Scientist: The starting design is a nanobody against the CRISPR-associated endoribonuclease Cas2 from Actinomycetes.

The target sequence is: MRDDVRRVLVAYDVPSDRRRTRVAKTLLKYGDRIQYSVFVVDAAPAKLLRMRGELEEVIKTDEDSVLLCDVGLLSSVDEQRFSYVGLTRTITPEGPLIA

The starting binder is: EVQLVESGGGLVQAGGSLRLFCAASGFTSKNNVIAWLRQAPGKRREWVADISVSGSTYYADSVKDRFTISRDNAKNTVSLQMNSLKPEDTAIYFCARFDWYIDDSGFLVILPGPYWGQGTQVTVSS

Structure prediction before any mutation:
């Protein structure tokens, strides 16, 4: 694991079905879906910048919204920061996302 | 303040090689990557390769094992060696610089940008 890998939550609100599908396909290259429109991405800053650039090419900036929430260095992230009410989704069954 | 200038583009036969250069001014050795992106007519700009200050690299699958990115931090230059060129590599190639820092609270802050060059044309004839 690289020491500069960060965990970022990505949540999106994209009205167009076509663009929403393309946003999801883009995010699958970078991380894991944890809710219908929420992904977790563990990546170094350069890879996060690539992800951001690809999203910018897909979205319509006056209609779509993609929220990026930097949780911090993966090595410092406590998994107990994530909790659920209702159905629980694991980021992975026994996760490389922790490593 | 930050300026990027690409050079080295041209016309080359399929199977040939070409070396692109990106010279940056106003550049400091901080948290950044310099990337090569390309845009073919009628297509979206795509990420080709990038290199960090520490020398860590990324390559798109379509160019992996054919292209090599290298960086000289002292000269503020980045080069892209392109071997085994194919007609589908035909595009305008841009270099871009992306900068960030980690603030006092530990958050990633992406600085304004990216800074872009004007691009250099690469044409690969069959």
């Amino acid at each position: 694991m690289r020491d500069d890998v960060r965990r970022v939550l990505v949540a999106y609100d994209v009205p167009s079905d076509r663009r929403r599908t393309r946003v999801a396909k883009t995010l699958l290259k970078y991380g894991d879906r944890i809710q219908y429109s929420v992904f977790v991405v563990d990546a170094a800053p350069a890879k996060l910048l690539r992800m951001r650039g690809e999203l910018e090419e897909v979205i319509k900036t006056d209609e779509d919204s993609v929220l990026l929430c930097d949780v911090g260095l993966l090595s410092s992230v406590d998994e107990q920061r994530f909790s659920y009410v209702g159905l629980t989704r694991t980021i992975t069954p026994e996760g490389p996302l922790i490593a | 303040e930050v300026q990027l200038v690409e050079s080295g583009g041209g016309l080359v036969q399929a199977g040939g090689s070409l070396r692109l250069f990106c010279a940056a001014s106003g550049f400091t050795s901080k948290n950044n990557v310099i990337a090569w992106l390309r845009q073919a007519p009628g297509k979206r700009r795509e990420w080709v390769a990038d290199i960090s200050v520490s020398g860590s690299t990324y390559y798109a699958d379509s160019v992996k094992d054919r292209f090599t990115i290298s960086r000289d931090n002292a000269k503020n230059t980045v080069s892209l060696q392109m071997n085994s060129l194919k007609p589908e590599d035909t595009a305008i190639y841009f270099c871009a610089r992306f900068d960030w820092y980690i603030d006092d609270s530990g958050f990633l802050v992406i600085l304004p940008g990216p800074y872009w060059g004007q691009g250099t044309q690469v044409t690969v004839s069959s």

How does it sit?

Colleague: All structures and binding effects here are computed, not measured. Numbering runs sequentially along each chain, without an antibody scheme.

The binder lies mainly against a helical surface. V33 in CDR1 touches target A46. Framework W47 and CDR2 Y58 rest against target R50, which forms a salt bridge with binder D50. In CDR3, F98, W100 and I110 gather around target L49, L108 meets target R6 and P45, and the backbones of binder G106 and L108 hydrogen-bond to target R6 and D70, respectively. Framework R44 sits near a like charge, target R22.

Scientist: Take S to K at position 56 with Y to Q at position 58. How does that variant bind compared with the start?

Colleague: It is predicted to bind more weakly, so the start remains our template, the design to build on. In CDR2, S56 only grazes target R2, while Y58 lies against target R50. The variant cannot be placed reliably. Losing an aromatic face beside arginine may hurt, as may adding positive charge, but the effects cannot be separated.

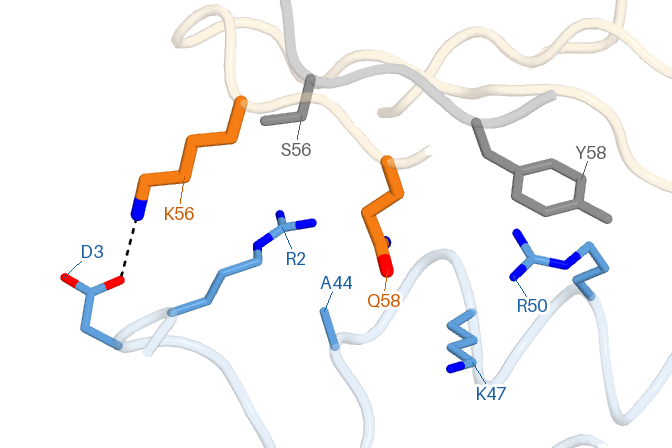
S to K at position 56 and Y to Q at position 58 near target R2 and R50, with old side chains gray, new ones orange and target residues blue. In every panel, a dashed line is a polar contact in that particular model; the description keeps to bonds found in a majority of the models.

Scientist: Is the effect of V to I at position 33 on affinity positive, negative or null?

Colleague: Positive in the prediction, and this becomes the template. Both side chains touch target A46, and isoleucine's extra carbon may fill the space beside that small residue better. The framework gains contacts too: R44 with target R22, and W47 with target G53 and E54.

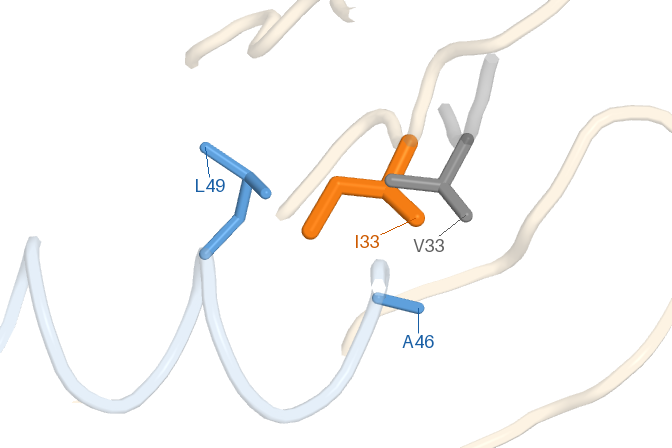
V to I at position 33, with target A46 and L49.

Scientist: What's the binding outcome of D to E at position 50 with I to V at position 110?

Colleague: A predicted reduction, so neither is kept. The longer E50 retains the salt bridge to target R50 and also leans against it, while the smaller V110 still meets target L49 and R52. However, binder W47 loses target G53 and E54. Either substitution could be disturbing the fit.

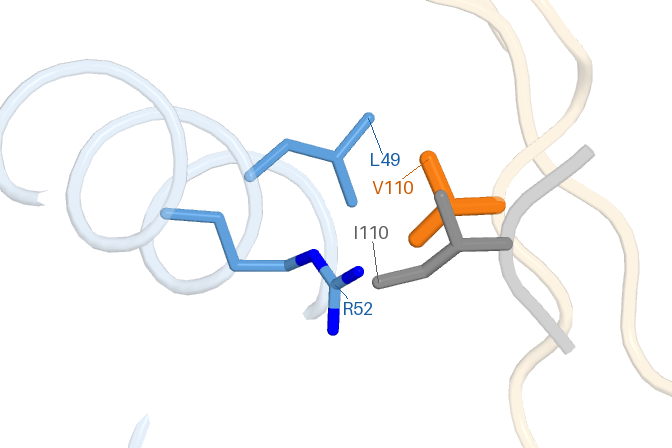
I to V at position 110, with target L49 and R52.

Scientist: Describe how the variant with I to L at position 110 binds compared with the template.

Colleague: Far more weakly, by prediction, so I110 stays. Isoleucine nestles against target L49 and R52, whereas the leucine variant has no dependable pose. The two are alike in size and hydrophobicity, which suggests that where the side chain branches matters.

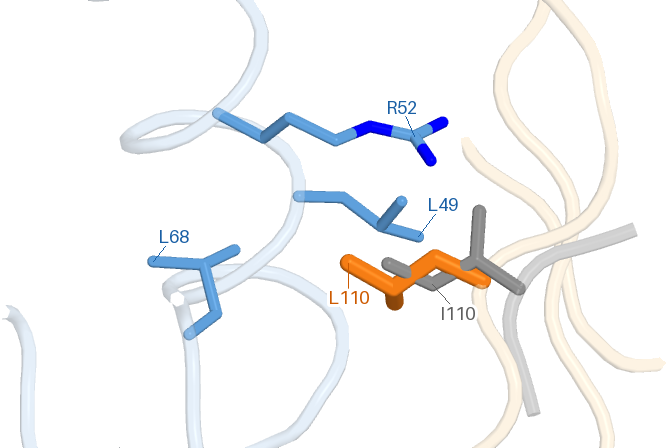
I to L at position 110, with target L49, R52 and L68.

Scientist: Is F to G at position 98 positive, negative or null for affinity?

Colleague: Strongly negative as modelled, and the template stands. F98 lies against target L49, and with glycine the binder's placement is uncertain. Removing the ring probably sacrifices hydrophobic contact and may loosen CDR3.

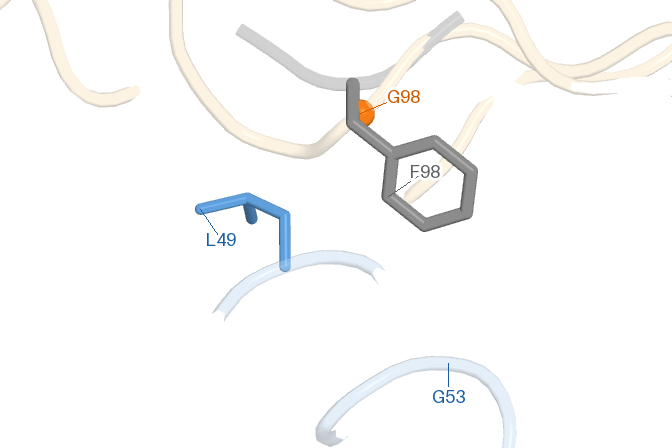
F to G at position 98, laid onto the earlier design's pose, with target L49 and G53.

Scientist: What comes of L to N at position 108?

Colleague: A large reduction in predicted binding, so it is dropped. L108 rests on target R6 and P45, but no trustworthy pose emerges with asparagine. A polar amide is plausibly a poor partner for proline's ring and arginine's hydrocarbon stem.

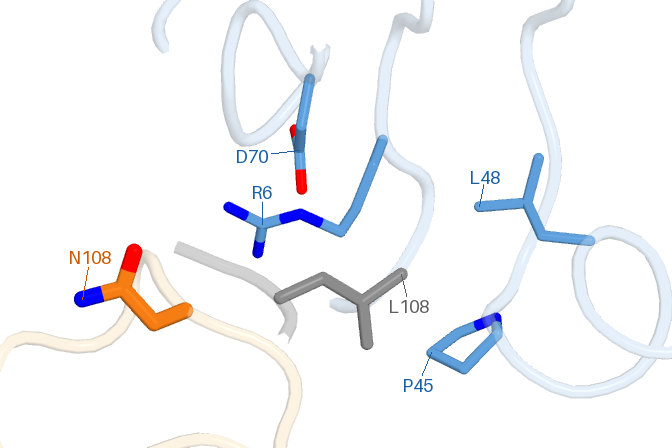
L to N at position 108, with target R6, P45, L48 and D70.

Scientist: How does G to D at position 106, with F to R at position 107, compare with the template?

Colleague: It is predicted to bind more tightly, and both substitutions carry forward. D106 keeps glycine's backbone hydrogen bond to target R6 and adds contact with target L73. Binder F107 only brushes target R6 and D70, and its replacement brushes just R6. Binder F98 also gains target G53. The added packing may help, though neither substitution can take the credit alone.

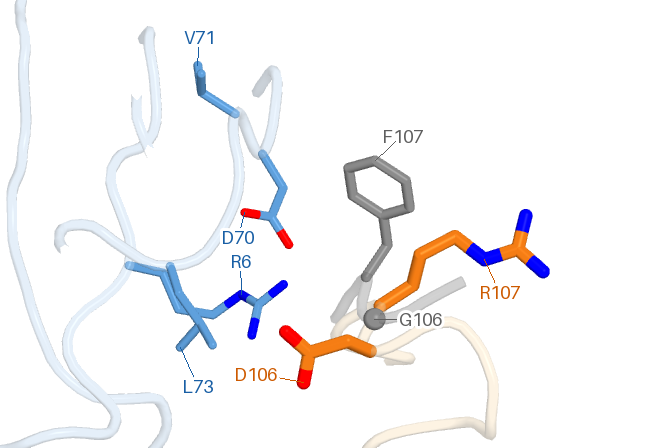
G to D at position 106 and F to R at position 107, with target R6, D70 and L73.

Scientist: Which way, if any, does W to Y at position 100 move affinity?

Colleague: The computed effect is negative, so W100 stays. Tryptophan spans target P45, A46 and L49, while the smaller tyrosine misses A46. Binder L108 picks up target L48, apparently too little to compensate.

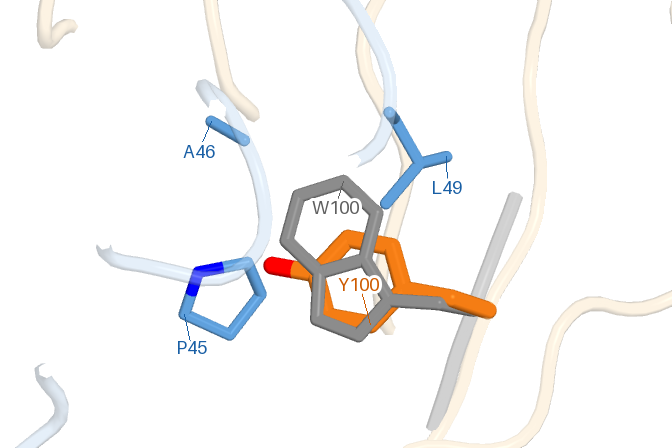
W to Y at position 100, with target P45, A46 and L49.

Scientist: What's the binding outcome of F to Q at position 98?

Colleague: A large predicted reduction, leaving the template unchanged. Phenylalanine touches target L49 and G53, and glutamine keeps only L49. A flat ring probably settles against the helix at that glycine better than a flexible, polar chain does.

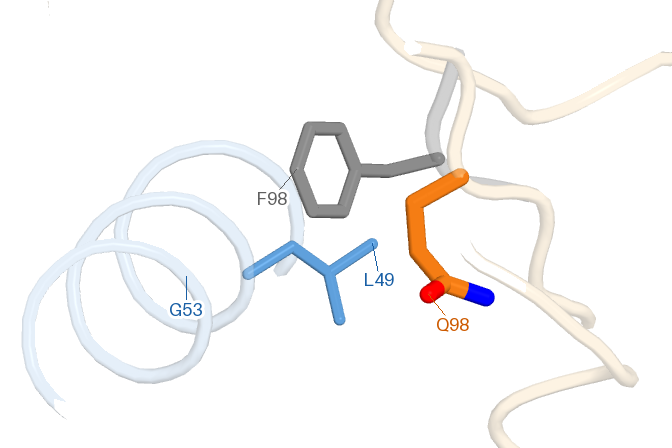
F to Q at position 98, with target L49 and G53.

Scientist: Describe binding with L to W at position 108 and I to W at position 110.

Colleague: It is expected to be weaker than the template's, so both are set aside. Each tryptophan keeps its predecessor's contacts. W108 adds target L48, L49 and D70, with a backbone hydrogen bond to the last, and W110 adds target L68. Binder I102 now presses on target R6, and binder D106 forms a salt bridge with that arginine. These gains don't explain the decline.

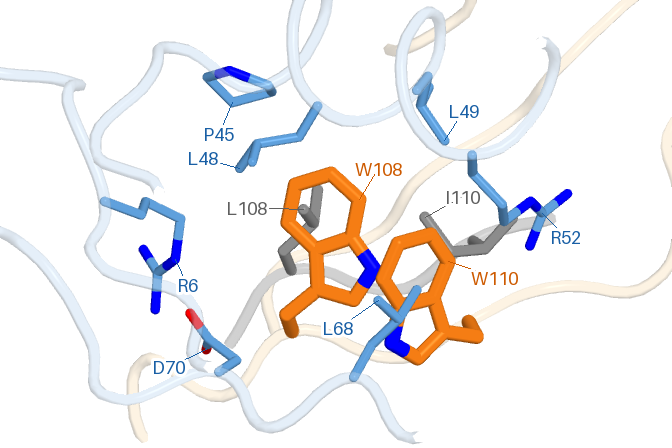
L to W at position 108 and I to W at position 110, with target R6, P45, L49, R52 and D70.

Scientist: Is the effect of D to W at position 106 positive, negative or null?

Colleague: Strongly negative in the prediction, so D106 remains. The backbone hydrogen bond to target R6 survives, but contact with target L73 disappears, and binder F98 loses target G53. The bulky ring may change how the loop sits.

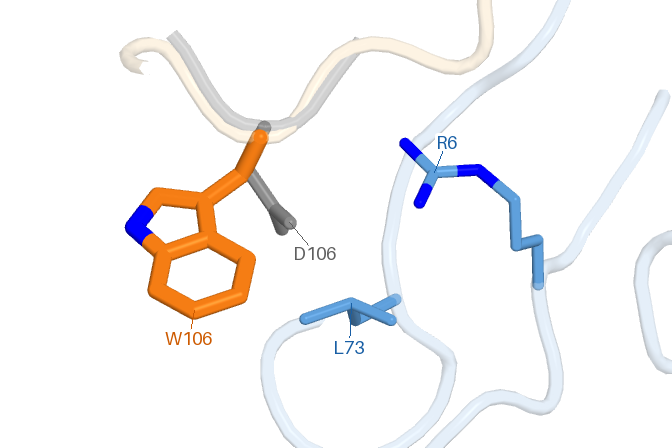
D to W at position 106, with target R6 and L73.

Scientist: What happens to binding with D to E at position 50 alone?

Colleague: A large computed reduction, and it isn't kept. Either acid pairs with target R50, and binder D106 gains a salt bridge to target R6. Yet framework R44, R45 and W47 lose their packing against target R22, E57 and G53, respectively. Accommodating the longer acid may nudge the framework away, consistent with W47's losses in the earlier E50 variant.

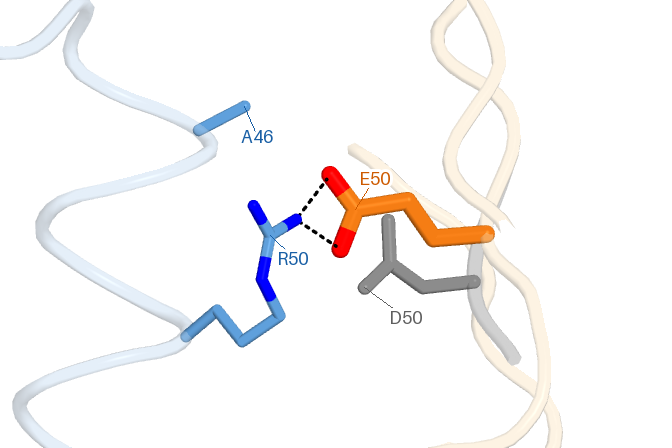
D to E at position 50, with target A46 and R50.

Scientist: How does the variant with W to L at position 100 bind?

Colleague: Much more weakly than the template, as modelled, so it is discarded. Leucine retains target P45 and L49 but misses A46, and binder L108 loses target P45. Binder I33 gains target L49, and binder D106 a salt bridge to target R6. Together with the tyrosine result, this suggests the patch suits tryptophan's broad surface.

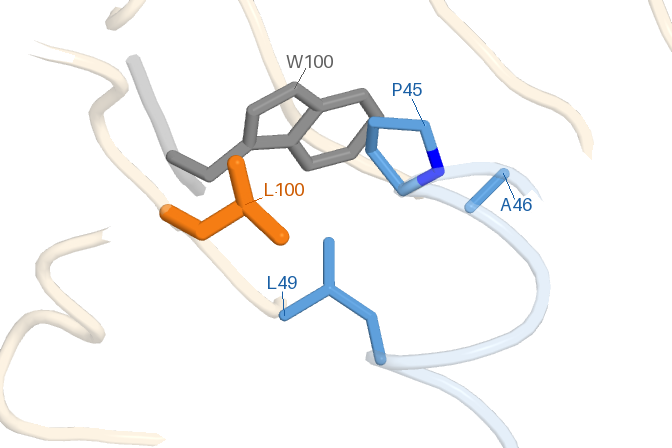
W to L at position 100, with target P45, A46 and L49.

Scientist: Positive, negative or null for L to H at position 108?

Colleague: Negative for predicted affinity, so L108 stays. Leucine's contacts with target R6 and P45 vanish, histidine finds no lasting partner, and the binder shifts. Its I33 gains target L49 and R50, and its D99 gains a backbone hydrogen bond to target R52. Meanwhile, binder R45, F98 and W100 lose target E57, L49 and P45, respectively. Leucine may therefore help hold the whole pose.

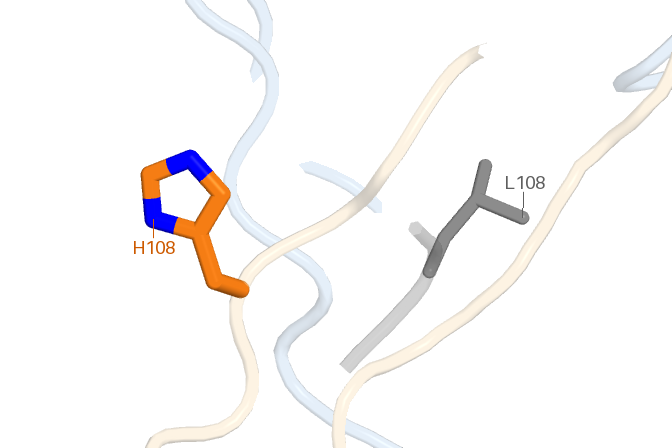
L to H at position 108, with the old binder laid onto the new pose.

Scientist: What's the outcome of I to T at position 102 with L to V at position 108?

Colleague: A steep drop in predicted binding, and the template holds. In CDR3, I102 skims target R6 and P45, whereas threonine makes no consistent contact. V108 touches both target residues, as leucine does. Reduced hydrophobic bulk may matter, but the contacts hardly explain so large a loss or say which substitution causes it.

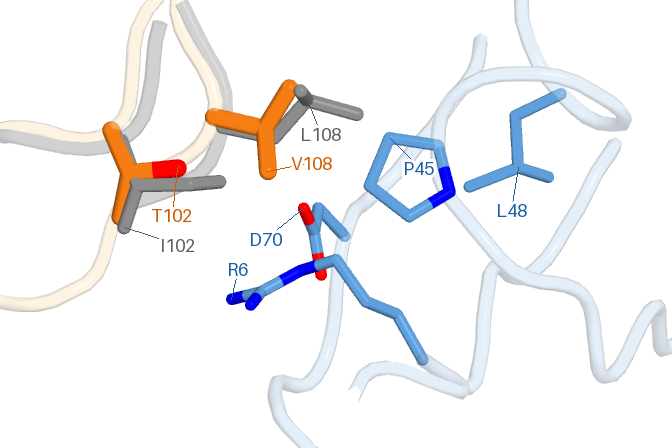
I to T at position 102 and L to V at position 108, with target R6 and P45.

Scientist: Describe how F to Y at position 98 compares with the template.

Colleague: It is predicted to bind more tightly and becomes the template. Tyrosine covers target L49 and G53 just as phenylalanine does, preserving the ring that glycine and glutamine lack. The unchanged contacts don't reveal why the hydroxyl helps.

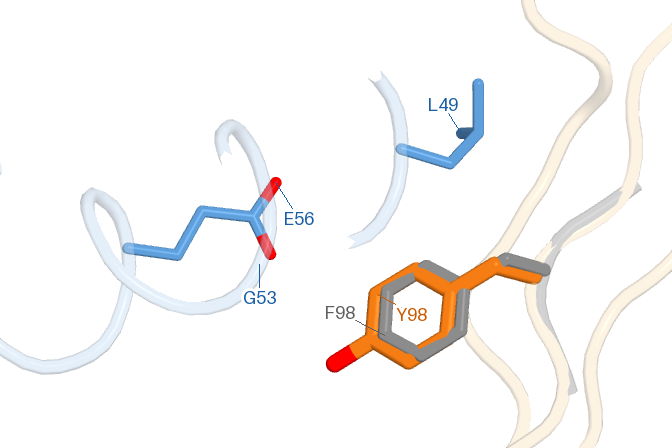
F to Y at position 98, with target L49, G53 and E56.

Scientist: Is I to N at position 33, with Y to T at position 58, positive, negative or null?

Colleague: Strongly negative by prediction, so neither is adopted. In the template, I33 meets target A46 and Y58 meets target R50, while the variant has no reliable placement. Both substitutions trade packing surface for small polar groups, and either could be responsible.

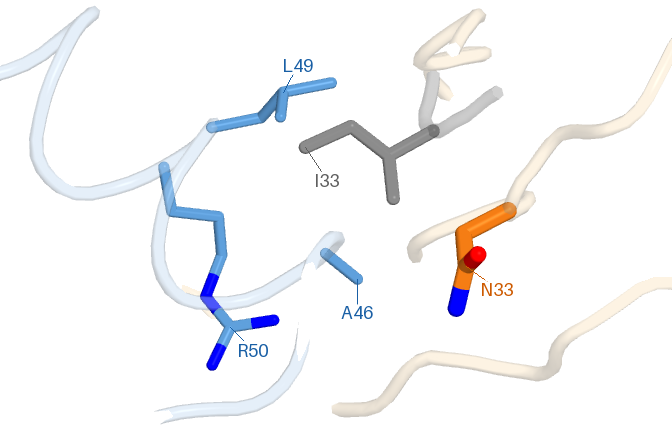
I to N at position 33, with target A46, L49 and R50.

Scientist: Which design is best overall?

Colleague: The one combining V to I at position 33, F to Y at position 98, G to D at position 106 and F to R at position 107. It is predicted to bind far better than the start, with a confidently modelled interface.

Its sequence is: EVQLVESGGGLVQAGGSLRLFCAASGFTSKNNIIAWLRQAPGKRREWVADISVSGSTYYADSVKDRFTISRDNAKNTVSLQMNSLKPEDTAIYFCARYDWYIDDSDRLVILPGPYWGQGTQVTVSS

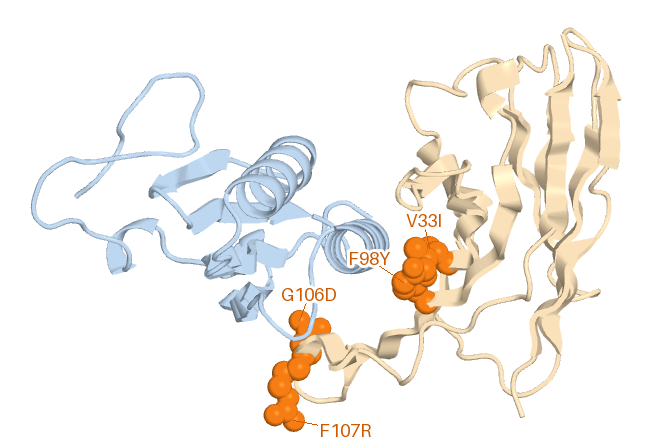
The final complex, with the target pale blue, the binder pale orange and side chains that differ from the start as orange spheres.

Scientist: What does this target want from a binder?

Colleague: The predictions favor closely fitted hydrophobic cover for its helical surface: isoleucine at 33 against target A46, an aromatic ring at 98, preferably tyrosine, over target L49 and G53, and tryptophan at 100 across target P45, A46 and L49. They favor leucine at 108 against target R6 and P45, and isoleucine at 110 against target L49 and R52.

Around target R50, they favor the binder's short acid D50, flanked by W47 and Y58. Binder D106 and R107 are favored as a pair, with D106 meeting target R6 and L73. Framework L37 and R45 touch target E57, R45 through a salt bridge, though no variant changes them.

The predictions argue against shrinking the aromatics at 98 and 100, lengthening the acid at 50, placing tryptophan at 106, making 108 polar or reshaping 110. Side-chain shape appears to matter closely here, and extra contacts alone do not ensure better predicted binding.